# Reading an antibody interface on holo-[acyl-carrier-protein] synthase

The target is holo-[acyl-carrier-protein] synthase from Buchnera aphidicola subsp. Acyrthosiphon pisum.

Target sequence: MSIIGIGIDFVEILRIKNIFLKYGDKFARKILSTEEWKKYILIDDSISFLAKKFVAKEAASKALGTGINHQITFNQLEFYKNKSGKPKLRFLKHALKKSKEIQCKSIHVSISDQKLYAYALVILEN

Starting antibody Fv, with VH and VL each numbered sequentially: VH: QITLKESGPTLVKPTQTLTLTCTFSGFSLSSSGIRVSWIRQPPGKALEWLASINGLDIKYYNPSLKSRLTVTKDTSKNQVVLTMTNMDPVDTATYYCARSLTTLIEYWGQGTLVTVSS VL: DIQMTQSPSSLSTSVGDRVTITCRASQDINTLLAWYQQKPGKAPKLLIYDASKLESGVASRFSGSGSGTDFTFTISSLQPEDVATYFCQQLYTTPLTFGQGTKLEIK

Predicted complex (target, then binder):
Amino acid sequence: MSIIGIGIDFVEILRIKNIFLKYGDKFARKILSTEEWKKYILIDDSISFLAKKFVAKEAASKALGTGINHQITFNQLEFYKNKSGKPKLRFLKHALKKSKEIQCKSIHVSISDQKLYAYALVILEN
Amino acid sequence: QITLKESGPTLVKPTQTLTLTCTFSGFSLSSSGIRVSWIRQPPGKALEWLASINGLDIKYYNPSLKSRLTVTKDTSKNQVVLTMTNMDPVDTATYYCARSLTTLIEYWGQGTLVTVSS
Amino acid sequence: DIQMTQSPSSLSTSVGDRVTITCRASQDINTLLAWYQQKPGKAPKLLIYDASKLESGVASRFSGSGSGTDFTFTISSLQPEDVATYFCQQLYTTPLTFGQGTKLEIK
């Protein structure tokens, strides 16, 4: 078992707020999978939610070795929590295909935020 | 306790502009995910969403009515105002304001019937 | 725009009967659907969201199911206070759109 990808990123929450002020739900639709959208429509703090999803997906795309591009898009990198509240990542569509190509078997995720920033780390193992 | 109440004219002549005020209590319209929405129901017909506004002053309009609608808020008064221009008899409906979380409508006002006739 | 088609348009049944109402979306909306109850002269009340999740304080005789385009709302045992119009709403996107409603009456 070895590490085959690592991604780390951070984002200013104010940057996410400014994008949301300009685009609203259009931004959220670009970022979120359908399962994440179900949670998004039930929360009152959209900015924090979107900032954490955005930074986690940037980190995941770096771990895959692709970054976000025309083929690997934000809504293909679905984050959820297990029963214990631990963040987990599921790859969809083209991102799933890429994860199989690199023989990804397990995924480790950490997501955190402060007043000004959100942070994420993604580690892929075979 | 969350409440919303619609106020404004109950009779409007064709071509006039309708202005409705939603006065709410029990919450603040300050966050990004909470919206005040306007929905109408013509007699015996389906509900039709008109507009929404959130705490960040982001506004959403029904595209079929976009040129006729304006929604604004006054956070100091806990009020949201809907303006609808060029009223027509087909616009006769009960008008509701509601609190929603993004697309999910949680709490409804009692509604106000607006009749459009000569 | 997502069109919501609801059936039947009206229904007359007896107290204690099982009631079933269906709603169809013009495109896949996953489970992003809510059900509302509207009693005569009153505002709608949220009963169910996310196709099957019961809103707090709503009686357990109400249930919902379905995903994709086809959804079902059920009252397991009709009570006198359940006389109302019931309608669905898609939660997927704006413009928000609603079913035309099912008027439920007691024989």
């Amino acid at each position: 078992m070895s590490i085959i990808g690592i991604g780390i990123d951070f984002v200013e929450i104010l940057r996410i707020k400014n994008i949301f002020l300009k685009y609203g739900d259009k931004f959220a639709r670009k970022i979120l999978s359908t399962e994440e959208w179900k949670k998004y429509i039930l929360i009152d703090d959209s900015i924090s939610f979107l900032a954490k999803k955005f930074v986690a997906k940037e980190a995941a795309s770096k771990a895959l070795g692709t970054g976000i591009n025309h083929q690997i898009t934000f809504n293909q990198l679905e984050f959820y929590k297990n029963k214990s509240g631990k963040p987990k990542l599921r790859f969809l569509k083209h991102a799933l295909k890429k994860s199989k190509e690199i023989q990804c078997k397990s995924i480790h995720v950490s997501i955190s935020d402060q007043k000004l920033y959100a942070y994420a780390l993604v580690i892929l193992e075979n | 306790q969350i409440t919303l109440k619609e106020s404004g004219p109950t009779l409007v002549k064709p071509t006039q502009t309708l202005t409705l005020t939603c006065t709410f209590s029990g919450f603040s319209l300050s966050s990004s995910g909470i919206r005040v929405s306007w929905i109408r129901q013509p007699p015996g017909k389906a509900l039709e969403w008109l507009a929404s506004i959130n705490g960040l002053d982001i506004k959403y309009y029904n595209p079929s009515l976009k040129s006729r609608l304006t929604v604004t808020k006054d956070t100091s008064k806990n009020q949201v105002v809907l303006t609808m221009t060029n009223m027509d008899p087909v616009d006769t409906a009960t008008y509701y304001c509601a609190r929603s979380l993004t697309t999910l409508i949680e709490y409804w006002g009692q509604g106000t019937l607006v009749t459009v006739s000569s | 725009d997502i069109q919501m088609t609801q059936s039947p348009s009206s229904l007359s049944t007896s107290v204690g009967d099982r009631v079933t109402i269906t709603c169809r979306a013009s495109q896949d909306i996953n489970t992003l659907l809510a059900w509302y109850q509207q009693k005569p002269g009153k505002a709608p009340k949220l009963l169910i969201y996310d196709a099957s999740k019961l809103e707090s304080g709503v009686a357990s005789r109400f249930s919902g199911s379905g995903s994709g385009t086809d959804f079902t709302f059920t009252i397991s045992s009709l009570q006198p206070e359940d006389v109302a119009t019931y309608f669905c709403q898609q939660l997927y996107t704006t413009p928000l759109t609603f079913g035309q409603g099912t008027k439920l009456e007691i024989k």

All structures and outcomes here are computed predictions, and none has been checked by experiment.

## 1. VH Y60→E + VH L101→G

Is this variant better than, worse than or tied with the starting design, our first baseline?

Prediction: A tie, so the baseline stays. VH Y60 hydrogen-bonds to the backbone of target D25, whereas glutamate brings a like charge near it. Glycine gives up VH L101's packing against target L42 and D44. New salt bridges, from VH R99 to target D44 and VL D50 to target K38, may compensate.

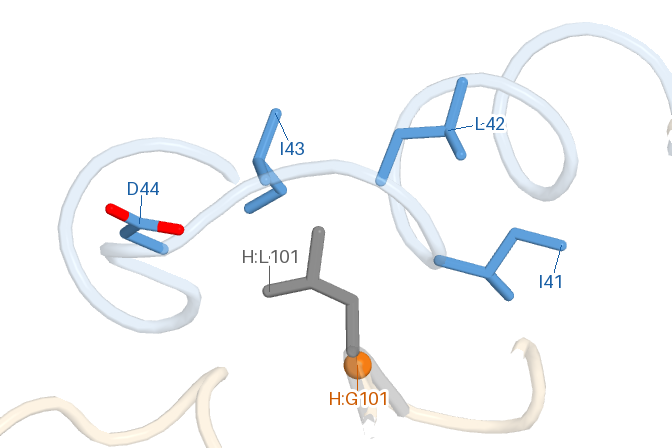
VH L101→G beside target I41, L42, I43 and D44, with the old side chain gray, the new residue orange and the target blue. Dashes in these pictures mark polar contacts in a single prediction; some don't hold up in repeat predictions, and the text doesn't count them.

## 2. VH R35→L + VH L56→I + VH I58→M + VL L32→A

Do these substitutions make a better binder?

Prediction: No, a far worse one. In the baseline, VH R35 pairs with target D25, VH L56 and I58 cover target F20 and L21, and VL L32 meets target W37 and K38. The variant cannot be placed reliably on the target, so its contacts offer no explanation.

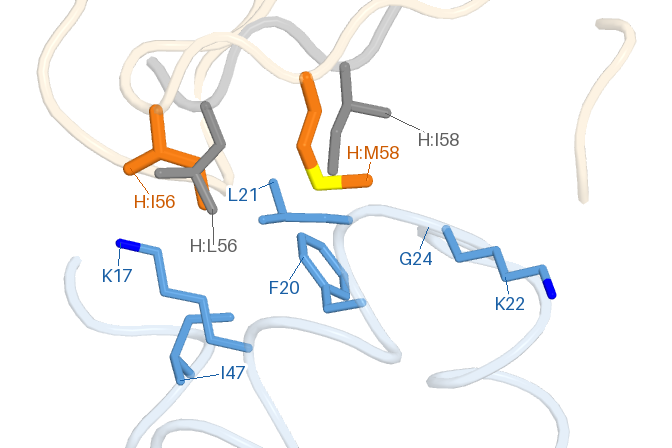
VH L56→I + VH I58→M near target F20, L21 and I47.

## 3. VH R35→K + VL T94→S

Imagine changing only these two residues. How does affinity compare?

Prediction: Higher, and this becomes the baseline. Lysine keeps the salt bridge to target D25, while VH Y60 gains contact with target G24. Neither residue at VL 94 engages the target consistently. The smaller cation may fit better, although neither substitution is tested alone.

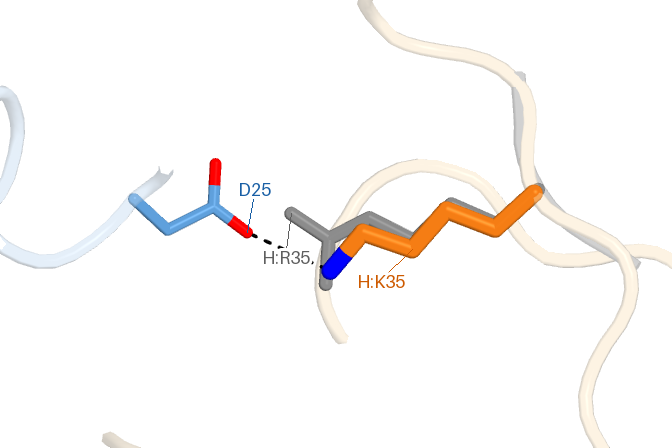
VH R35→K beside target D25.

## 4. VH S30→T + VH I34→V + VL N30→D + VL Y92→E

Does this set sacrifice binding strength?

Prediction: No, strength is roughly preserved, and the baseline stays. VL D30 turns a hydrogen bond with target K38 into a salt bridge but sits near acidic target E35. VL E92 trades tyrosine's packing and hydrogen bonds with target R29 for a salt bridge. VH 30 remains unengaged, and VH 34 still touches target D44. Gains and costs plausibly cancel.

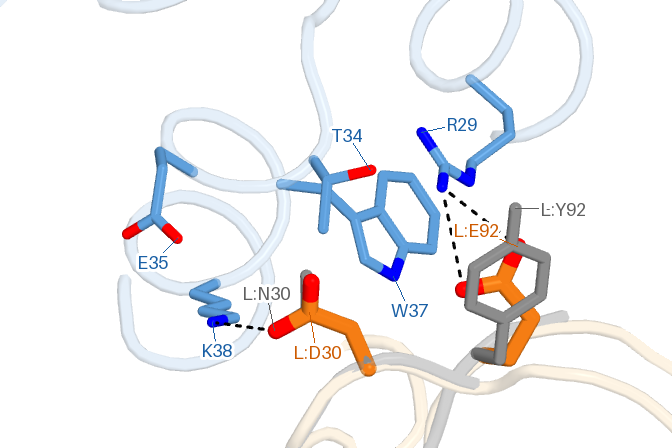
VL N30→D + VL Y92→E among target R29, T34, E35, W37 and K38.

## 5. VH L101→G + VL Y92→E

Which tag fits this pair: better, worse or tie?

Prediction: Worse. VL E92 again pairs with target R29, while VH G101 abandons target L42 and D44 and only grazes I41. The extra salt bridges of variant 1 do not appear, which may leave the missing leucine uncompensated.

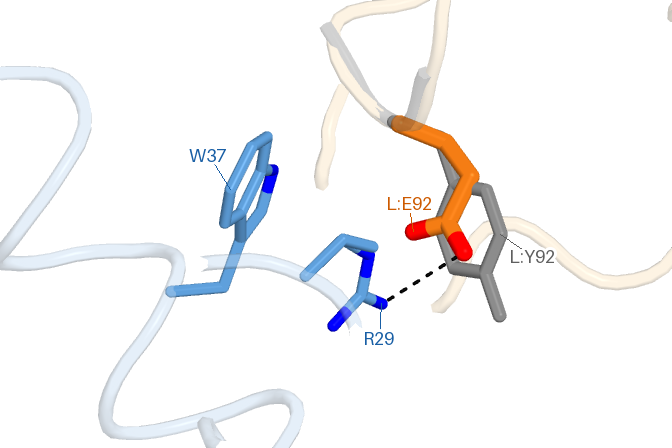
VL Y92→E beside target R29 and W37.

## 6. VH G33→S + VH I34→E + VH Y60→E + VH L101→G

Does this combination improve the binder?

Prediction: No, it is much worse. VH G33 uses its backbone to hydrogen-bond with target D44 and S46, whereas serine bonds to the backbone of target I43 and D44. VH 34 and 101 both let go of target D44, and VH E60 faces the like charge of target D25. Disruption around the target's D44 loop probably contributes.

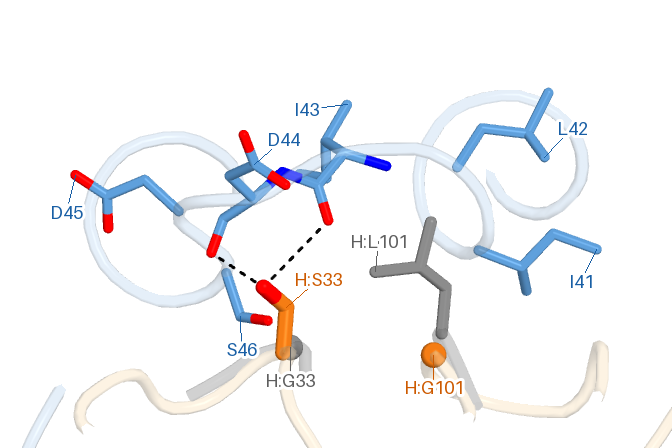
VH G33→S + VH L101→G along target I41 to S46.

## 7. VH G33→S + VH K35→R + VH T103→R + VL Y92→E

Suppose only these residues differ from the baseline. What happens to affinity?

Prediction: It is far lower. VH R35 keeps the bridge to target D25. VH R103 adds another and packs against target W37 and I41, which threonine only skims. VL E92 pairs with target R29 but loses the backbone bond to W37. With serine at VH 33, the neighboring VH S31 and S32 lose bonds to the target backbone, perhaps outweighing the added charge pairs.

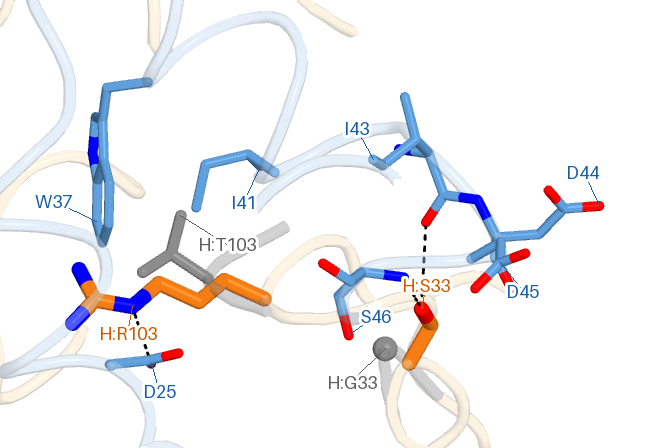
VH G33→S + VH T103→R with target D25, W37, I41, D44 and S46.

## 8. VH S31→K + VH L56→I + VH T102→L + VL L32→V

Do these substitutions cost binding strength?

Prediction: Yes, a great deal. VH K31 replaces a hydrogen bond to the backbone of target D44 with a salt bridge. However, VH I56 loses target I47, and both VH L102 and VL V32 lose target W37. These hydrophobic replacements seem to have unsuitable shapes, though their individual effects are unknown.

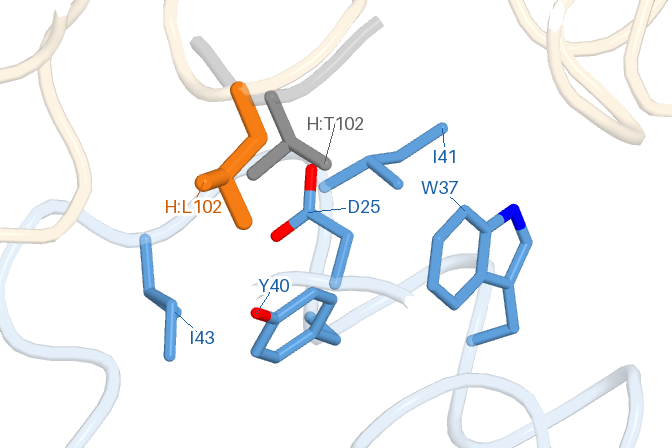
VH T102→L near target W37, Y40 and I41.

## 9. VH L101→M + VL N30→Y

Better, worse or tie for this variant?

Prediction: Tie, and neither substitution is kept. Methionine retains leucine's contacts with target L42 and D44 and also reaches I43. VL Y30 stays against target T34 but drops the hydrogen bond to target K38, which now pairs with VL D50. The exchange appears even.

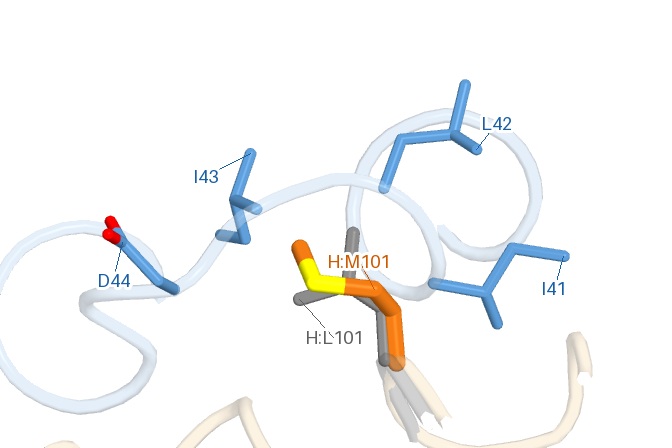
VH L101→M beside target I41 to D44.

## 10. VH S31→K + VH E106→R

Does this pair make a better binder?

Prediction: Yes, and it becomes the baseline. VH K31 again forms a salt bridge with target D44, now without the packing losses of variant 8. VH 106 goes from no stable contact to brushing target L42. Both substitutions add positive charge, which may suit the target's acidic D44 and D45.

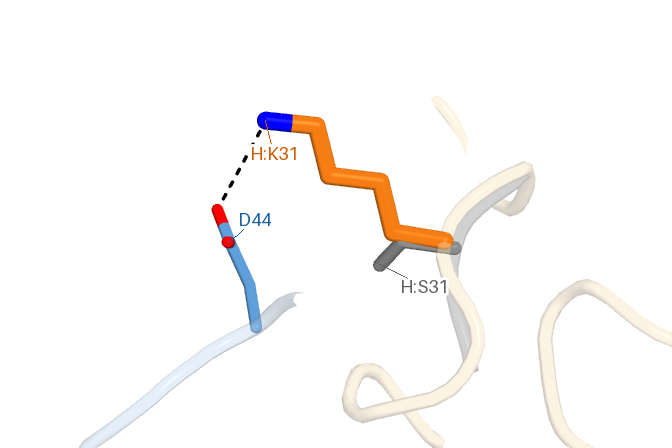
VH S31→K beside target D44.

## 11. VH G33→S + VH Y60→E + VH L101→G + VH T103→R

Picture the baseline with just these substitutions. Where does affinity land?

Prediction: Much lower. VH S33 bonds to target S46 but loses glycine's backbone bond to D44. VH E60 leaves target G24 and D25, and VH G101 gives up most of leucine's packing. VH R103 pairs with target D25 while approaching the like charge of R29. The VH K31 salt bridge also disappears, suggesting a wider rearrangement.

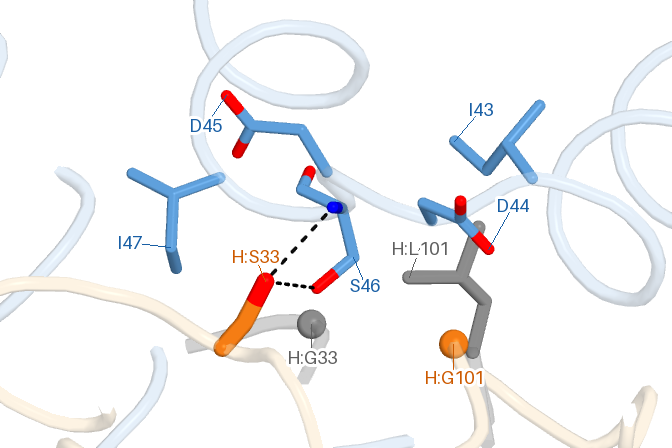
VH G33→S + VH L101→G near target I43 to I47, with the old binder laid onto the new pose.

## 12. VH G33→V + VH N54→M + VH L101→Y + VL Y49→I

Is binding strength sacrificed here?

Prediction: Yes, heavily. VH V33 rests against target S46 and I47 without glycine's backbone bonds. VH Y101 hydrogen-bonds to target D44 but leaves L42 and I43, and VH K31 loses its salt bridge. VH M54 makes fuller contact with target F20, while VL I49 keeps target L42. Every variant replacing VH G33 so far fares badly, suggesting that a side chain there disturbs the close backbone approach.

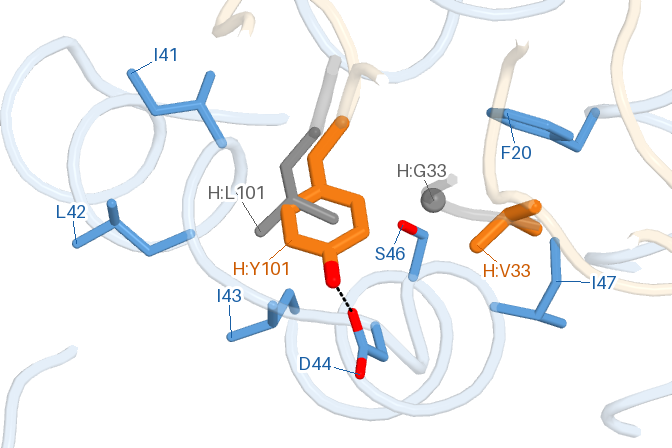
VH L101→Y + VH G33→V with target L42, I43, D44, S46 and I47.

## 13. VH L56→I + VH T102→I

How would you tag this pair: better, worse or tie?

Prediction: Worse. VH I102 keeps threonine's contacts with target W37, Y40 and I41. VH I56 holds target F20 and L21 but again misses I47, and VL Y92 loses a backbone bond to target R29. Leucine branches farther from the backbone than isoleucine and may fit VH 56 better.

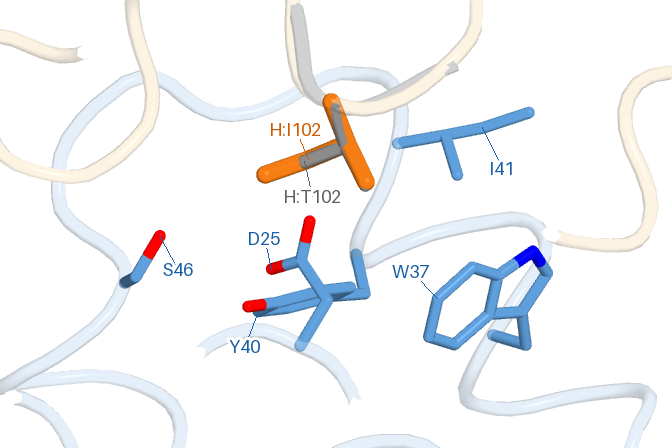
VH T102→I near target W37, Y40 and I41.

## 14. VH L56→Y + VH T102→V

Is the binder better with these two substitutions?

Prediction: No, it is worse. Both positions keep their partners, with VH Y56 adding target K17 and VH V102 adding target D25. Yet VH K31 loses target D44, and VH S32 loses its bond to the backbone of target S46. The larger ring may gain local contact at the neighboring loop's expense.

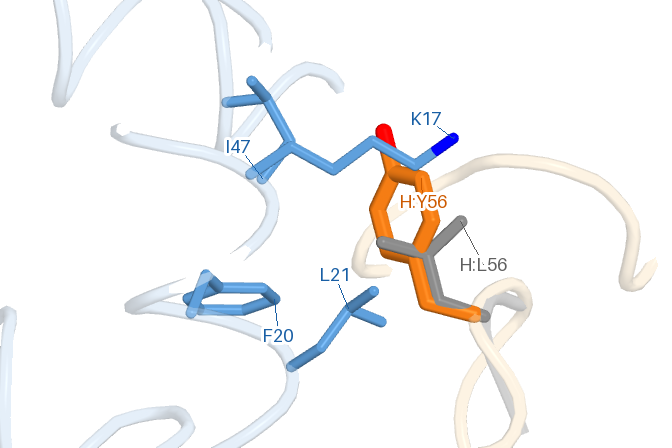
VH L56→Y among target K17, F20, L21 and I47.

## 15. VH I34→E + VH I58→V + VH T103→V + VL E55→Q

Imagine a variant differing only at these positions. How does its affinity compare?

Prediction: Higher, making it the new baseline. VH V103 packs against target W37 and I41, which threonine hardly reaches. VH V58 keeps target F20 and L21 while releasing G24. VH E34 loosens contact with target D44, and VL 55 remains unengaged. Swapping a hydroxyl for a methyl at VH 103 plausibly suits that nonpolar surface, but the gain belongs to the whole set.

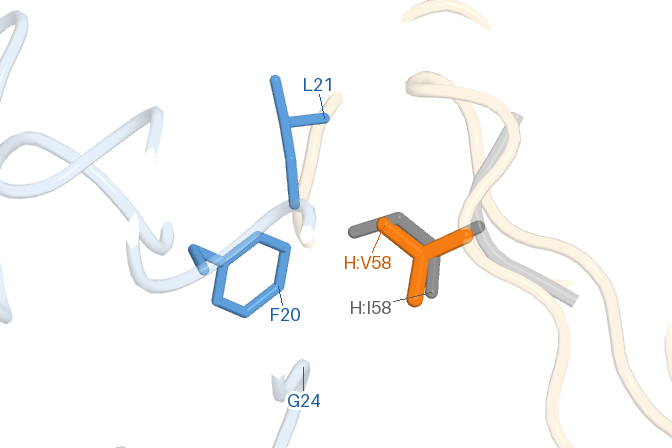
VH I58→V beside target F20, L21 and G24.

## 16. VH K31→N + VH V58→S

Does this pair give up binding strength?

Prediction: Yes, it does. VH N31 offers target D44 a hydrogen bond in place of a salt bridge. Small, polar VH S58 scarcely meets target F20 and L21, which valine covers. Either loss could matter, as could VH E34 now lying close to the like charge of target D44.

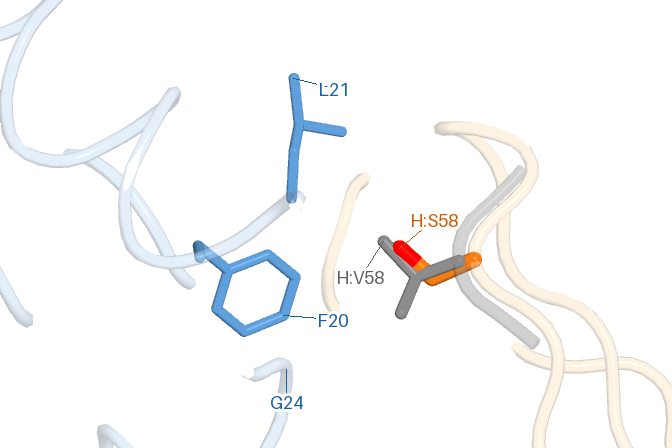
VH V58→S beside target F20, L21 and G24.

## 17. VH K31→G + VH E34→I + VH V58→I + VH R106→L

Does this variant rate as better, worse or a tie?

Prediction: Worse, by a wide margin. VH G31 loses target D44, and neighboring VH S32 loses its bonds to the backbone of target S46 and I47. VH I34 only grazes target D44, VH I58 keeps target F20 and L21, and VH L106 drops a faint contact with target L42. Losing the lysine anchor is a likely contributor, though it is not isolated.

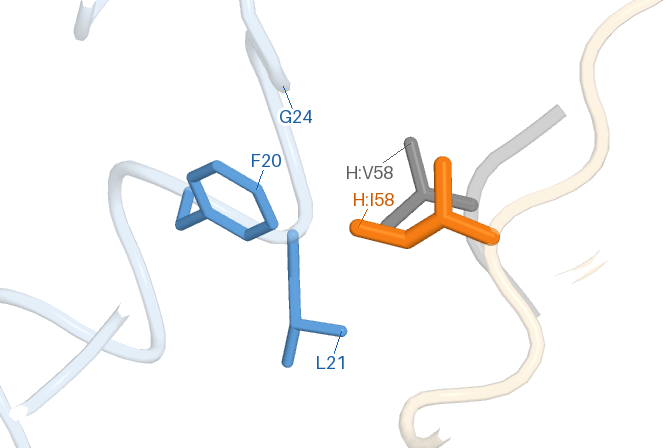
VH V58→I beside target F20, L21 and G24.

## The best design

Variant 15 is the best overall, predicted to be far better than the start. It carries VH S31→K + VH I34→E + VH R35→K + VH I58→V + VH T103→V + VH E106→R + VL E55→Q + VL T94→S.

Final sequence: VH: QITLKESGPTLVKPTQTLTLTCTFSGFSLSKSGEKVSWIRQPPGKALEWLASINGLDVKYYNPSLKSRLTVTKDTSKNQVVLTMTNMDPVDTATYYCARSLTVLIRYWGQGTLVTVSS VL: DIQMTQSPSSLSTSVGDRVTITCRASQDINTLLAWYQQKPGKAPKLLIYDASKLQSGVASRFSGSGSGTDFTFTISSLQPEDVATYFCQQLYTSPLTFGQGTKLEIK

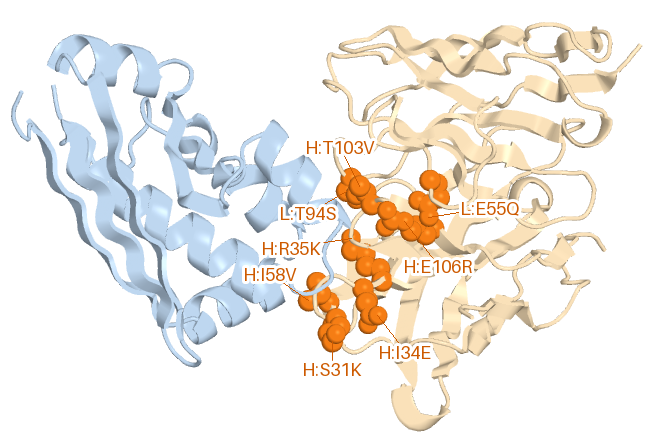
The whole final complex, with the target pale blue, the binder pale orange and side chains that differ from the start as orange spheres.

## What this target wants

Because substitutions always come in groups, preferences at single positions are inferences. The predictions favor lysines at VH 31 and 35, facing target D44 and D25. Between them, VH S32 and G33 hydrogen-bond along target D44, S46 and I47. Tyrosine at VH 60 supports the contact with target D25.

They also favor well-fitted hydrophobic side chains: leucine at VH 56 and valine at VH 58 against target F20 and L21, leucine or perhaps methionine at VH 101 along target L42 to D44, and valine at VH 103 beside VH T102 on target W37 and I41. VL N30 and T31 hydrogen-bond to target K38, while VL L32 and Y92 hold target W37 and R29.

The predictions argue most consistently against adding a side chain at VH 33 or reshaping VH 56 and 102. Arginine at VH 103 and serine at VH 58 appear only in poorer variants, and glutamate at VH 60 or glycine at VH 101 ties at best. A new salt bridge is most promising when the surrounding packing and backbone hydrogen bonds survive.